Scientist: The surface this nanobody covers is mostly helical, with hydrophobic side chains lying among lysines and arginines. It belongs to an Hpt domain-containing protein from an unclassified Clostridium, possibly a single domain of it.

The target: MNENFKTALVEAGVDVEGSIRRFCGNEGLYEKFLMKFLADDNFDKMEPAFRDNDFDTALIAAHTLKGVSANLGINRVYEIASEIVNLIRNEKYEDAKGLYNNFENAYKEIYQIIEHEQR

The starting nanobody: QVQLVESGGGLVQAGGSLRLSCAASGRISSDDIMGWFRQAPGKEREFVAVVSWVLGITDYAHSVKGRFTISRDNAKNTVYLQMNSLKPEDTAVYYCAVLVPPVEPGKLRYWGQGTQVTVSS

Modelled complex:
Amino acid sequence: MNENFKTALVEAGVDVEGSIRRFCGNEGLYEKFLMKFLADDNFDKMEPAFRDNDFDTALIAAHTLKGVSANLGINRVYEIASEIVNLIRNEKYEDAKGLYNNFENAYKEIYQIIEHEQR
Amino acid sequence: QVQLVESGGGLVQAGGSLRLSCAASGRISSDDIMGWFRQAPGKEREFVAVVSWVLGITDYAHSVKGRFTISRDNAKNTVYLQMNSLKPEDTAVYYCAVLVPPVEPGKLRYWGQGTQVTVSS
């Protein structure tokens, strides 16, 4: 993996070292899974779901992004997605909607880092 | 808390096929990645194939693409590796693995005991 790429991910809160260790030191495999983050379309479902008060769709998307981010060591996205899932399951819908901007910022930061390295 | 038992290895002639199975006893989370690694004598353990539950993603080492297929049976807590067009270079001990997300406390990986695959020319 490119050193500037690793540094950008670490500064964005990604557990790069733990993830590489999970893949038995295979940096290439971890990087390949990171690139698949760009192909996930669940983030695009979140804003319309919240706008339309479609909390079933928002829950499915957030829960999927929680799993994706967990598998990639993307801790900030994982933490906020986990909180959104918890709030929706406890019927605290306005609180969940209130987290969307923080979630968007965390997601887009990681998306841009990965997208830039792909180019 | 996860035990992995591989089966289906053996001796096969080049061009032949084998199907490996890995049965998990204990709890497997939907967030876990399952896969296969192999180790030939005198070599380092190398990645072969993985499958991710949540993403529906499979991935393969370049050397096995098009010949090997990984699949998973959730009802049986079992992962399979279909190995076609086997080559002598595929000779190795094959290890099943569960790769645990780094956000979880405890072990990052669980390994089976391995199953021998020998491909004769």

Colleague: The structures and binding effects we discuss are all computed, not measured. Numbering is sequential along each chain, without an antibody scheme. Each trial is made on the best design so far and compared with it. Substituted residues are the binder's, and the partners they touch are the target's.

Scientist: Val50, in CDR2, rests against Leu29 and Phe33. What does Val50→Asp do?

Colleague: It is predicted to be strongly deleterious, and no reliable binding arrangement emerges. Burying a carboxylate against two hydrophobic side chains probably costs it water without supplying a partner.

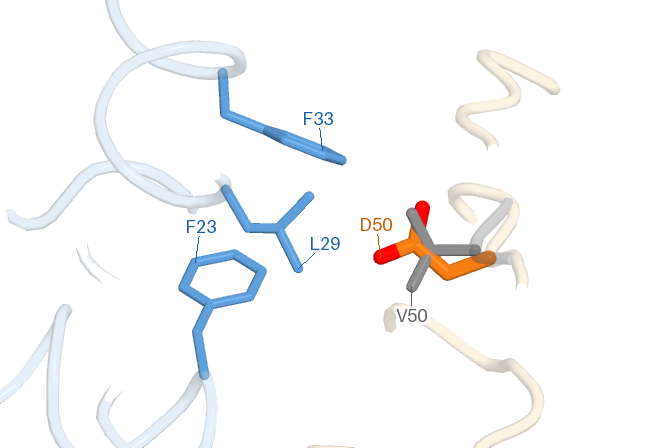
Val50→Asp is overlaid on the earlier pose near Phe23, Leu29 and Phe33, with the old side chain gray, the new one orange and target residues blue. Throughout, dashed lines are the polar contacts of just the one model drawn; some don't hold up in repeat predictions, and the text doesn't count them.

Scientist: Further along CDR2, Ile57 touches Phe33 and Lys36. How about Ile57→Phe?

Colleague: That is predicted to be beneficial, so it is carried forward. The ring keeps both partners and adds Lys32, although binder Ile33 loses Asn71. A broad aromatic face likely suits Phe33 and the lysines' hydrocarbon stems.

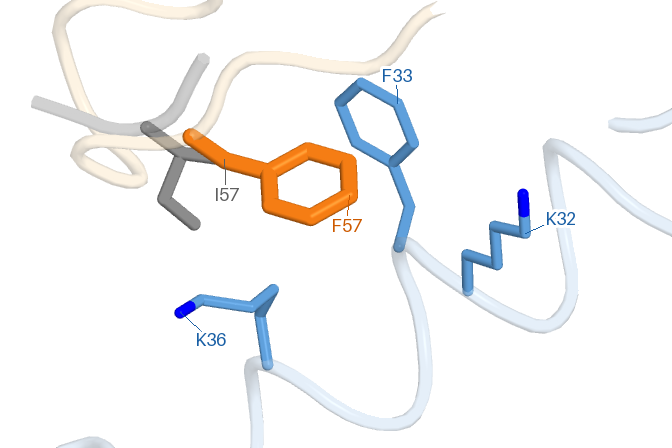
Ile57→Phe is shown with target Lys32, Phe33 and Lys36.

Scientist: Val54, also in CDR2, now lies against Gly67 and Val68. And Val54→Ile?

Colleague: This is predicted to be beneficial and is kept. Ile54 touches only Gly67, while binder Pro102 gains Asn71. The extra carbon may fit the space over the glycine, but the contacts don't clearly explain the gain.

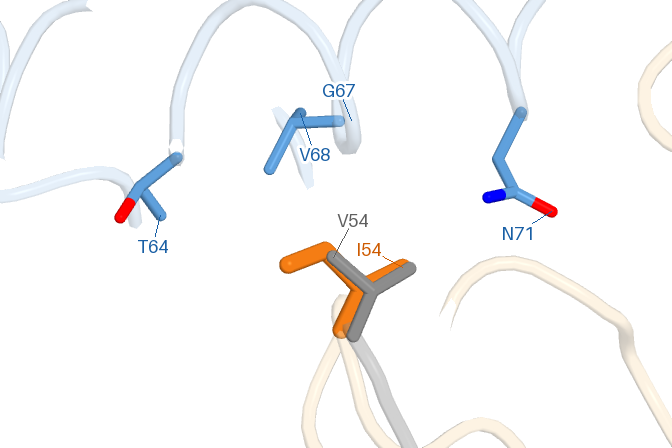
Val54→Ile appears beside target Thr64, Gly67, Val68 and Asn71.

Scientist: Take Ser52→Thr + Leu55→Ile + Pro101→Asp + Val103→Ser. In CDR2, Ser52 touches Phe33, and Leu55 touches Phe33, Val68 and Leu72. In CDR3, Pro101 meets Ala70 and Asn71, and Val103 meets Ala70 and Tyr78.

Colleague: The set is predicted to be severely deleterious, leaving no trustworthy model of the complex. Two nonpolar CDR3 contacts turn polar, which may matter, but no substitution can be singled out.

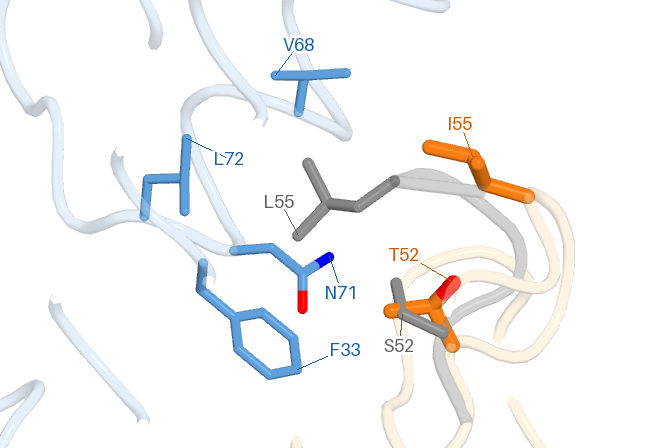
Leu55→Ile and Ser52→Thr are overlaid on the earlier pose near Phe33, Val68, Asn71 and Leu72.

Scientist: What about Phe57→Lys, where the ring covers Lys32, Phe33 and Lys36?

Colleague: The prediction is strongly deleterious. Lys57 retains only Lys36, binder Asp59 stops packing against Lys32, and binder Pro102 loses Asn71. The change probably sacrifices aromatic packing while bringing positive charge to an already positive patch.

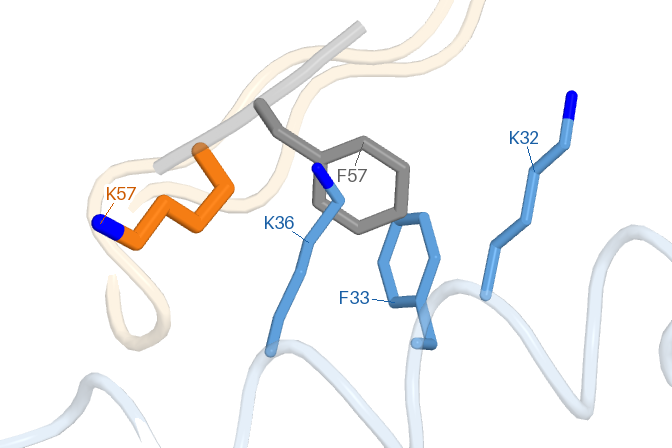
Phe57→Lys is drawn with target Lys32, Phe33 and Lys36.

Scientist: Consider Ser52→Tyr + Pro101→Phe + Val103→Met + Glu104→Met. Ser52 meets Phe33, Pro101 meets Ala70 and Asn71, Val103 meets Ala70 and Tyr78, and Glu104 only grazes Tyr78.

Colleague: Together they are predicted to be highly deleterious. Tyr52 adds hydrogen bonds to Asn71 and the Val68 backbone, but Phe101 keeps only Ala70 and neither methionine holds a lasting contact. Binder Ile33, Ile54 and Leu55 also lose partners. Local gains may be outweighed by a poorer overall fit.

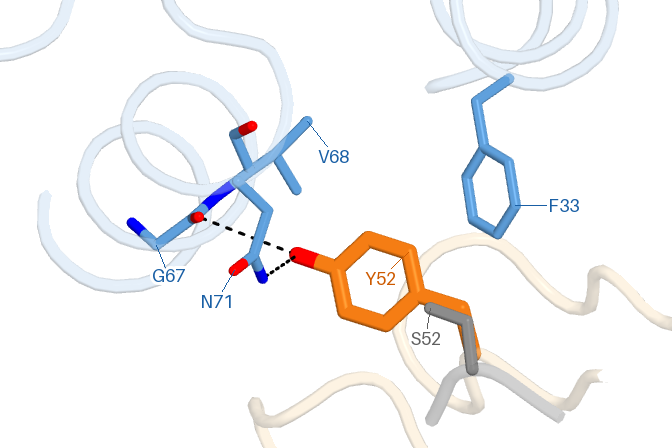
Ser52→Tyr is shown with target Phe33, Gly67, Val68 and Asn71.

Scientist: And Pro101→Asp + Arg109→Gln? The proline sits on Ala70 and Asn71. Arg109, in CDR3, hydrogen-bonds to the Arg21 backbone and leans on Arg22 and Cys24.

Colleague: This pair is predicted to be strongly deleterious. Asp101 merely brushes Arg22, and Gln109 keeps the hydrogen bond without the packing. Binder Pro102 and Ile33 shed contacts too. Lost packing is a plausible cause, though either substitution could be responsible.

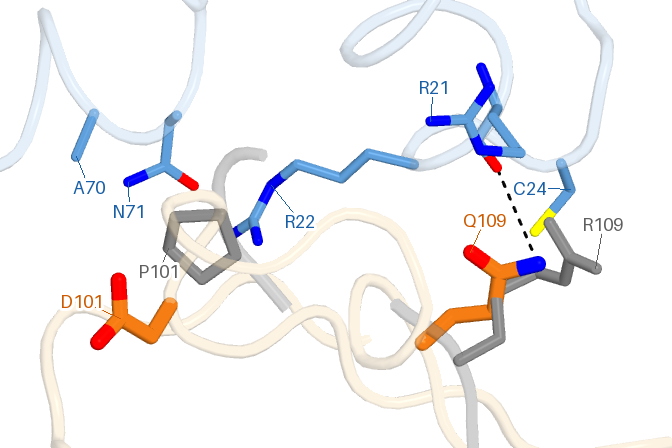
Arg109→Gln and Pro101→Asp appear with target Arg21, Arg22, Cys24, Ala70 and Asn71.

Scientist: What happens with Leu55→Tyr + Arg109→Tyr? Leu55 nestles against Phe33, Val68 and Leu72, while Arg109 contacts Arg21, Arg22 and Cys24.

Colleague: The effect is predicted to be severely deleterious, with no dependable placement of the binder. One or both rings may be too bulky for the space.

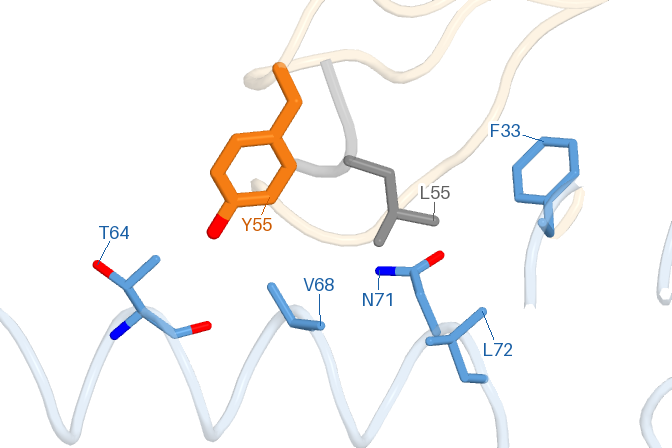
Leu55→Tyr is overlaid on the earlier pose near Phe33, Thr64, Val68, Asn71 and Leu72.

Scientist: Leu99, in CDR3, lies against Arg22 and Phe23, and its backbone hydrogen-bonds to Arg22. How does Leu99→Tyr fare?

Colleague: Even alone it is predicted to be strongly deleterious, and the binder's position becomes uncertain. The site may be closely fitted to leucine, so a longer, rigid side chain could displace that backbone bond.

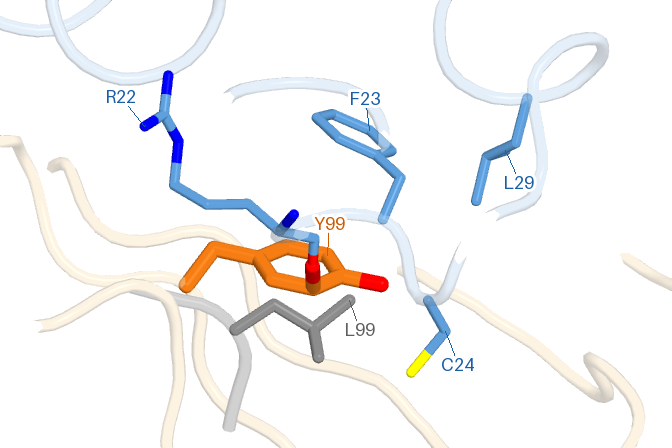
Leu99→Tyr is drawn with target Arg22, Phe23, Cys24 and Leu29.

Scientist: Now Asp59→Glu + Arg109→Ile. Asp59, in CDR2, touches Leu29 and forms a salt bridge with Lys32. Arg109 has its hydrogen bond to Arg21 and its packing with Arg22 and Cys24.

Colleague: These are predicted to be beneficial, and both are carried forward. Glu59 preserves the aspartate's contacts. Ile109 keeps the packing without the hydrogen bond, and binder Pro102 loses Asn71. Removing a positive charge near two target arginines may help, as may glutamate's reach, but their shares cannot be separated.

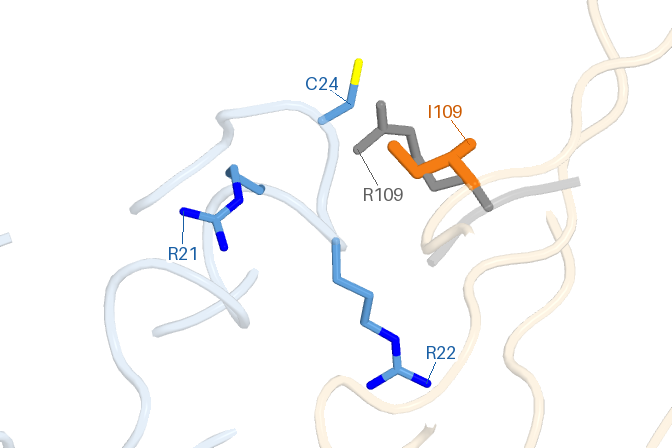
Arg109→Ile is shown with target Arg21, Arg22 and Cys24.

Scientist: Val103 sits against Ala70 and Tyr78. What does Val103→Phe bring?

Colleague: It is predicted to be deleterious. The ring adds Gly73, Ile74 and Asn75, and binder Ile54 gains Thr64, but binder Pro102 leaves Ser19 and Arg22. In this setting, fitting the ring may pull its neighbor away.

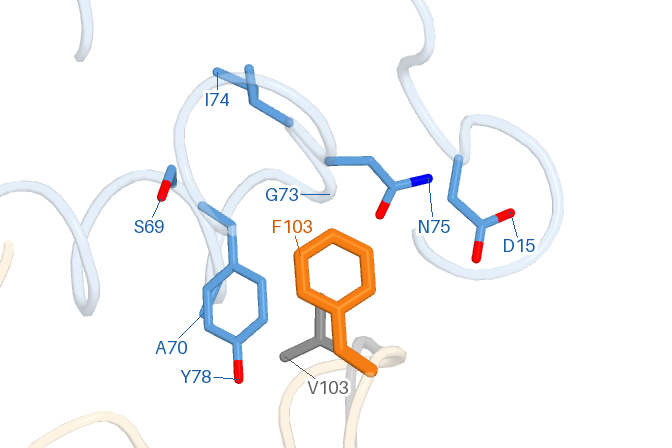
Val103→Phe appears with target residues including Ala70, Gly73, Ile74, Asn75 and Tyr78.

Scientist: And Ser52→Phe, where the serine touches only Phe33?

Colleague: The prediction here is deleterious. Phe52 reaches Phe33 and Asn71, and binder Pro102 regains Asn71, but binder Leu55 trades Phe33 for Asp40. The ring may be crowding that leucine.

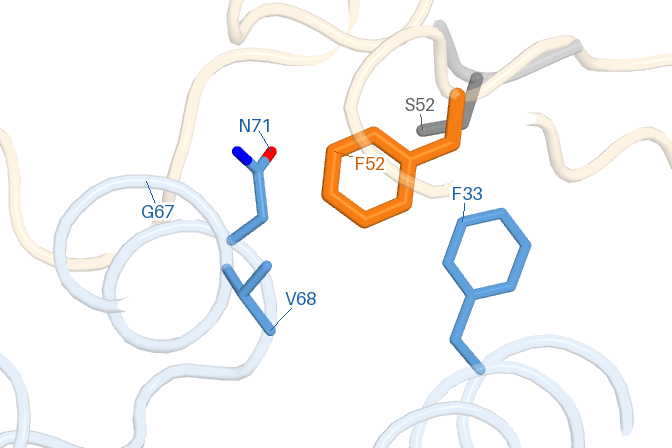
Ser52→Phe is drawn with target Phe33, Gly67, Val68 and Asn71.

Scientist: Binder Ile33, in CDR1, contacts target Arg22, Phe23 and Phe33. What about Ile33→Ala?

Colleague: That is predicted to be highly deleterious. Alanine scarcely reaches Arg22, and binder Ile109 loses Cys24. With nothing else changed, it probably leaves an unfilled space beside the two target rings.

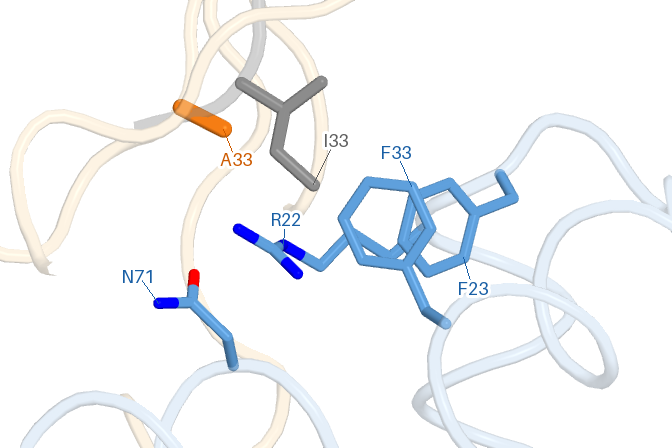
Ile33→Ala is shown with target Arg22, Phe23, Phe33 and Asn71.

Scientist: Take Ser52→Lys + Phe57→Ile + Pro101→Asn + Leu108→Phe. Ser52 meets Phe33, Phe57 spans Lys32, Phe33 and Lys36, Pro101 touches Asn71, and CDR3's Leu108 lies along Arg21 and Arg22.

Colleague: The combination is predicted to be strongly deleterious and yields no credible complex. It undoes the earlier gain at 57 and puts a charge beside target Phe33. Both may contribute, but neither is isolated.

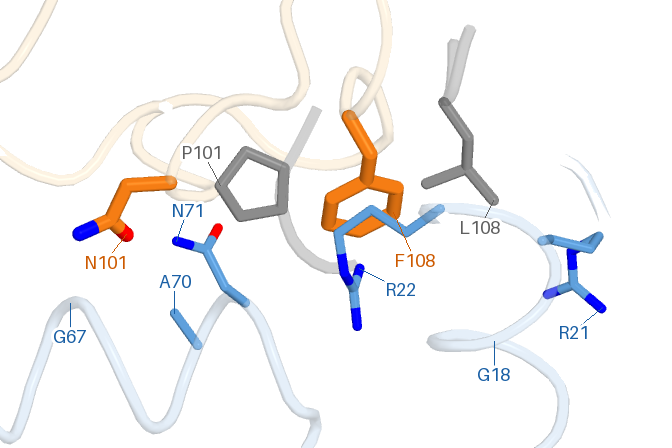
Leu108→Phe and Pro101→Asn appear with target residues including Arg21, Arg22, Ala70 and Asn71.

Scientist: How about Leu55→Pro + Leu99→Ile? Leu55 touches Phe33 and Val68, and Leu99 has Arg22 and Phe23, including that backbone bond.

Colleague: They are predicted to be severely deleterious. Pro55 makes no stable contact, and Ile99 keeps the packing but loses the hydrogen bond. The binder shifts, its Trp53 taking up Phe33 and Asp40 while its Phe57 leaves Phe33. Proline or the branched isoleucine may distort a loop.

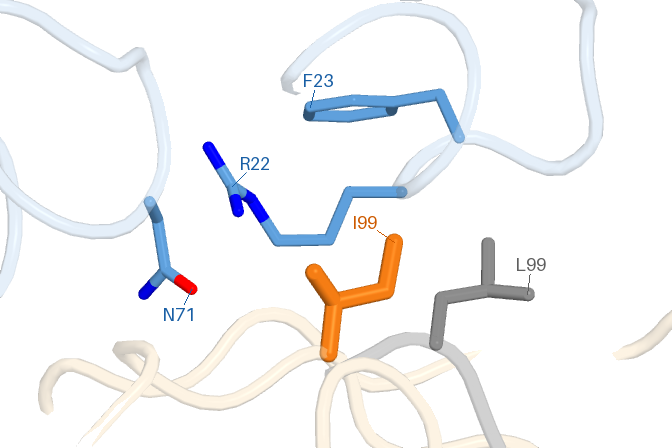
Leu99→Ile is drawn with target Arg22, Phe23 and Asn71.

Scientist: Glu59 touches Leu29 and pairs with the charge of Lys32. What does Glu59→Lys do?

Colleague: Reversing the charge is predicted to be strongly deleterious, and no convincing bound arrangement remains. An attraction to Lys32 most likely becomes a repulsion.

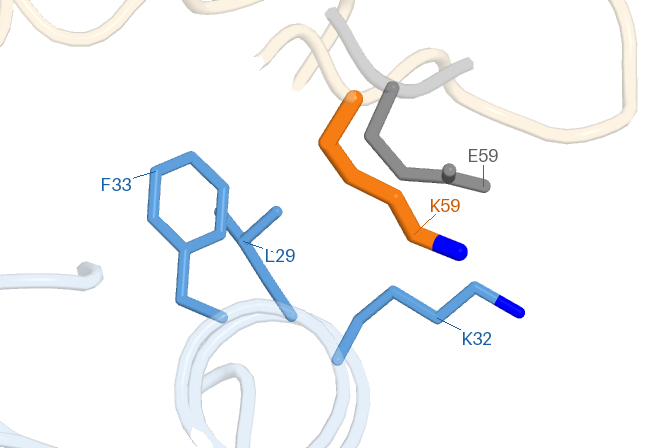
Glu59→Lys is shown with target Leu29, Lys32 and Phe33.

Scientist: Consider Ile54→Gln + Leu99→Glu + Pro101→Ser + Pro102→Thr. Ile54 covers Gly67, Leu99 holds Arg22 and Phe23, Pro101 touches Asn71, and Pro102 meets Ser19 and Arg22.

Colleague: This set is predicted to be highly deleterious, with the binding geometry unresolved. Four nonpolar residues become polar, and losing both prolines may loosen CDR3. Their individual effects are unknown.

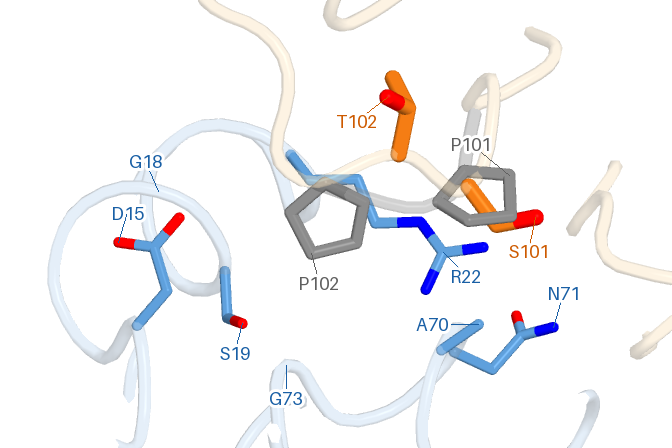
Pro102→Thr and Pro101→Ser are overlaid on the earlier pose near residues including Ser19, Arg22, Ala70 and Asn71.

Scientist: What about Ile33→Ala + Ser52→Phe + Leu55→Ile + Val103→Phe? Ile33 touches Arg22, Phe23 and target Phe33. Ser52 touches Phe33, Leu55 touches Phe33 and Val68, and Val103 touches Ala70 and Tyr78.

Colleague: Together they are predicted to be beneficial and become the best design so far, although three were deleterious alone. Phe52 contacts Phe33, Asn71 and Leu72, Ala33's backbone hydrogen-bonds to Asn71, Ile55 moves to Thr64, and Phe103 retains Ala70 and Tyr78. Binder Ser30 gains a hydrogen bond to His63, and binder Asp31 a salt bridge with Lys66. Among the losses is Glu59's bridge to Lys32. Perhaps alanine makes room for Phe52 while the ring replaces the lost bulk, but no trial tests that pair alone.

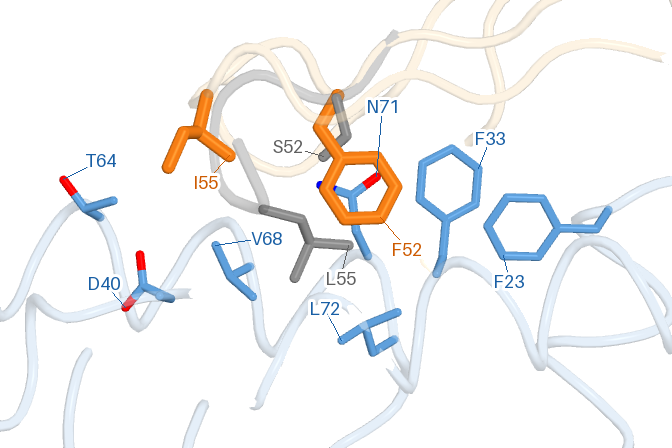
Leu55→Ile and Ser52→Phe, with the old binder overlaid on the new pose, appear near residues including Phe33, Thr64, Asn71 and Leu72.

Scientist: And Ile54→Arg + Phe57→Leu + Thr58→Asn + Leu99→Ile? Ile54 now covers Thr64 and Gly67, and Phe57 meets Phe33, Lys36, Asp40 and Val68. Backbone hydrogen bonds link Thr58 to Lys36 and Leu99 to Arg22, with Leu99 also touching Phe23.

Colleague: The result is predicted to be strongly deleterious, without a well-defined complex. Losing the ring at 57 or crowding Gly67 with arginine could contribute, but the cause is not isolated.

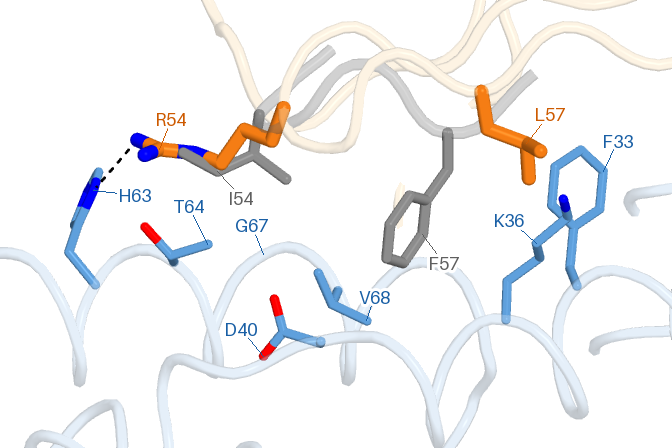
Ile54→Arg and Phe57→Leu are drawn with target residues including Phe33, Lys36, Thr64 and Gly67.

Scientist: Which design is best overall?

Colleague: The one carrying Ile33→Ala + Ser52→Phe + Val54→Ile + Leu55→Ile + Ile57→Phe + Asp59→Glu + Val103→Phe + Arg109→Ile. It is predicted to bind far better than the start, with a confidently modelled interface.

Its sequence: QVQLVESGGGLVQAGGSLRLSCAASGRISSDDAMGWFRQAPGKEREFVAVVFWIIGFTEYAHSVKGRFTISRDNAKNTVYLQMNSLKPEDTAVYYCAVLVPPFEPGKLIYWGQGTQVTVSS

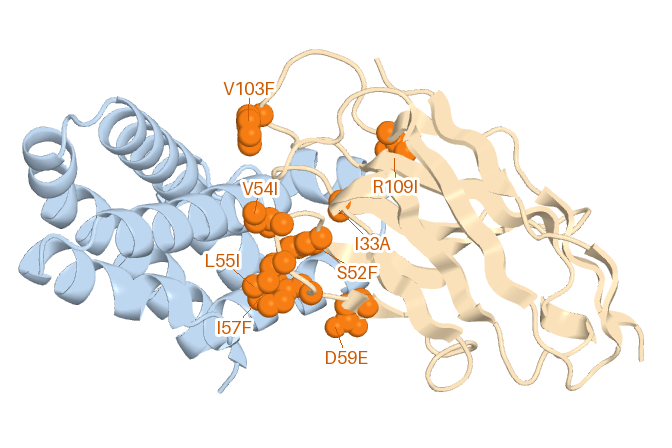
The whole final complex shows the target in pale blue, the binder in pale orange and side chains that differ from the start as orange spheres.

Scientist: So what does this target want from a binder?

Colleague: The predictions favor nonpolar cover around target Phe33, with valine at binder position 50 and phenylalanine at 57, plus isoleucine at 54 over Gly67. They favor an acid at 59, which ends up paired with target Lys36. In CDR3, they favor Leu99, whose backbone joins that of Val100 in bonding to target Arg22. The best design also keeps Pro101, Pro102 and Leu108, while its Ile109 and framework Phe37 and Trp111 surround target Cys24, though these are not tested singly.

Ala33, Phe52, Ile55 and Phe103 are favored as a set, so avoid introducing the alanine or either ring alone. Avoid also aspartate at 50, lysine at 57 or 59, and tyrosine at 99. Added contacts count for little in these predictions when neighboring residues lose their fit.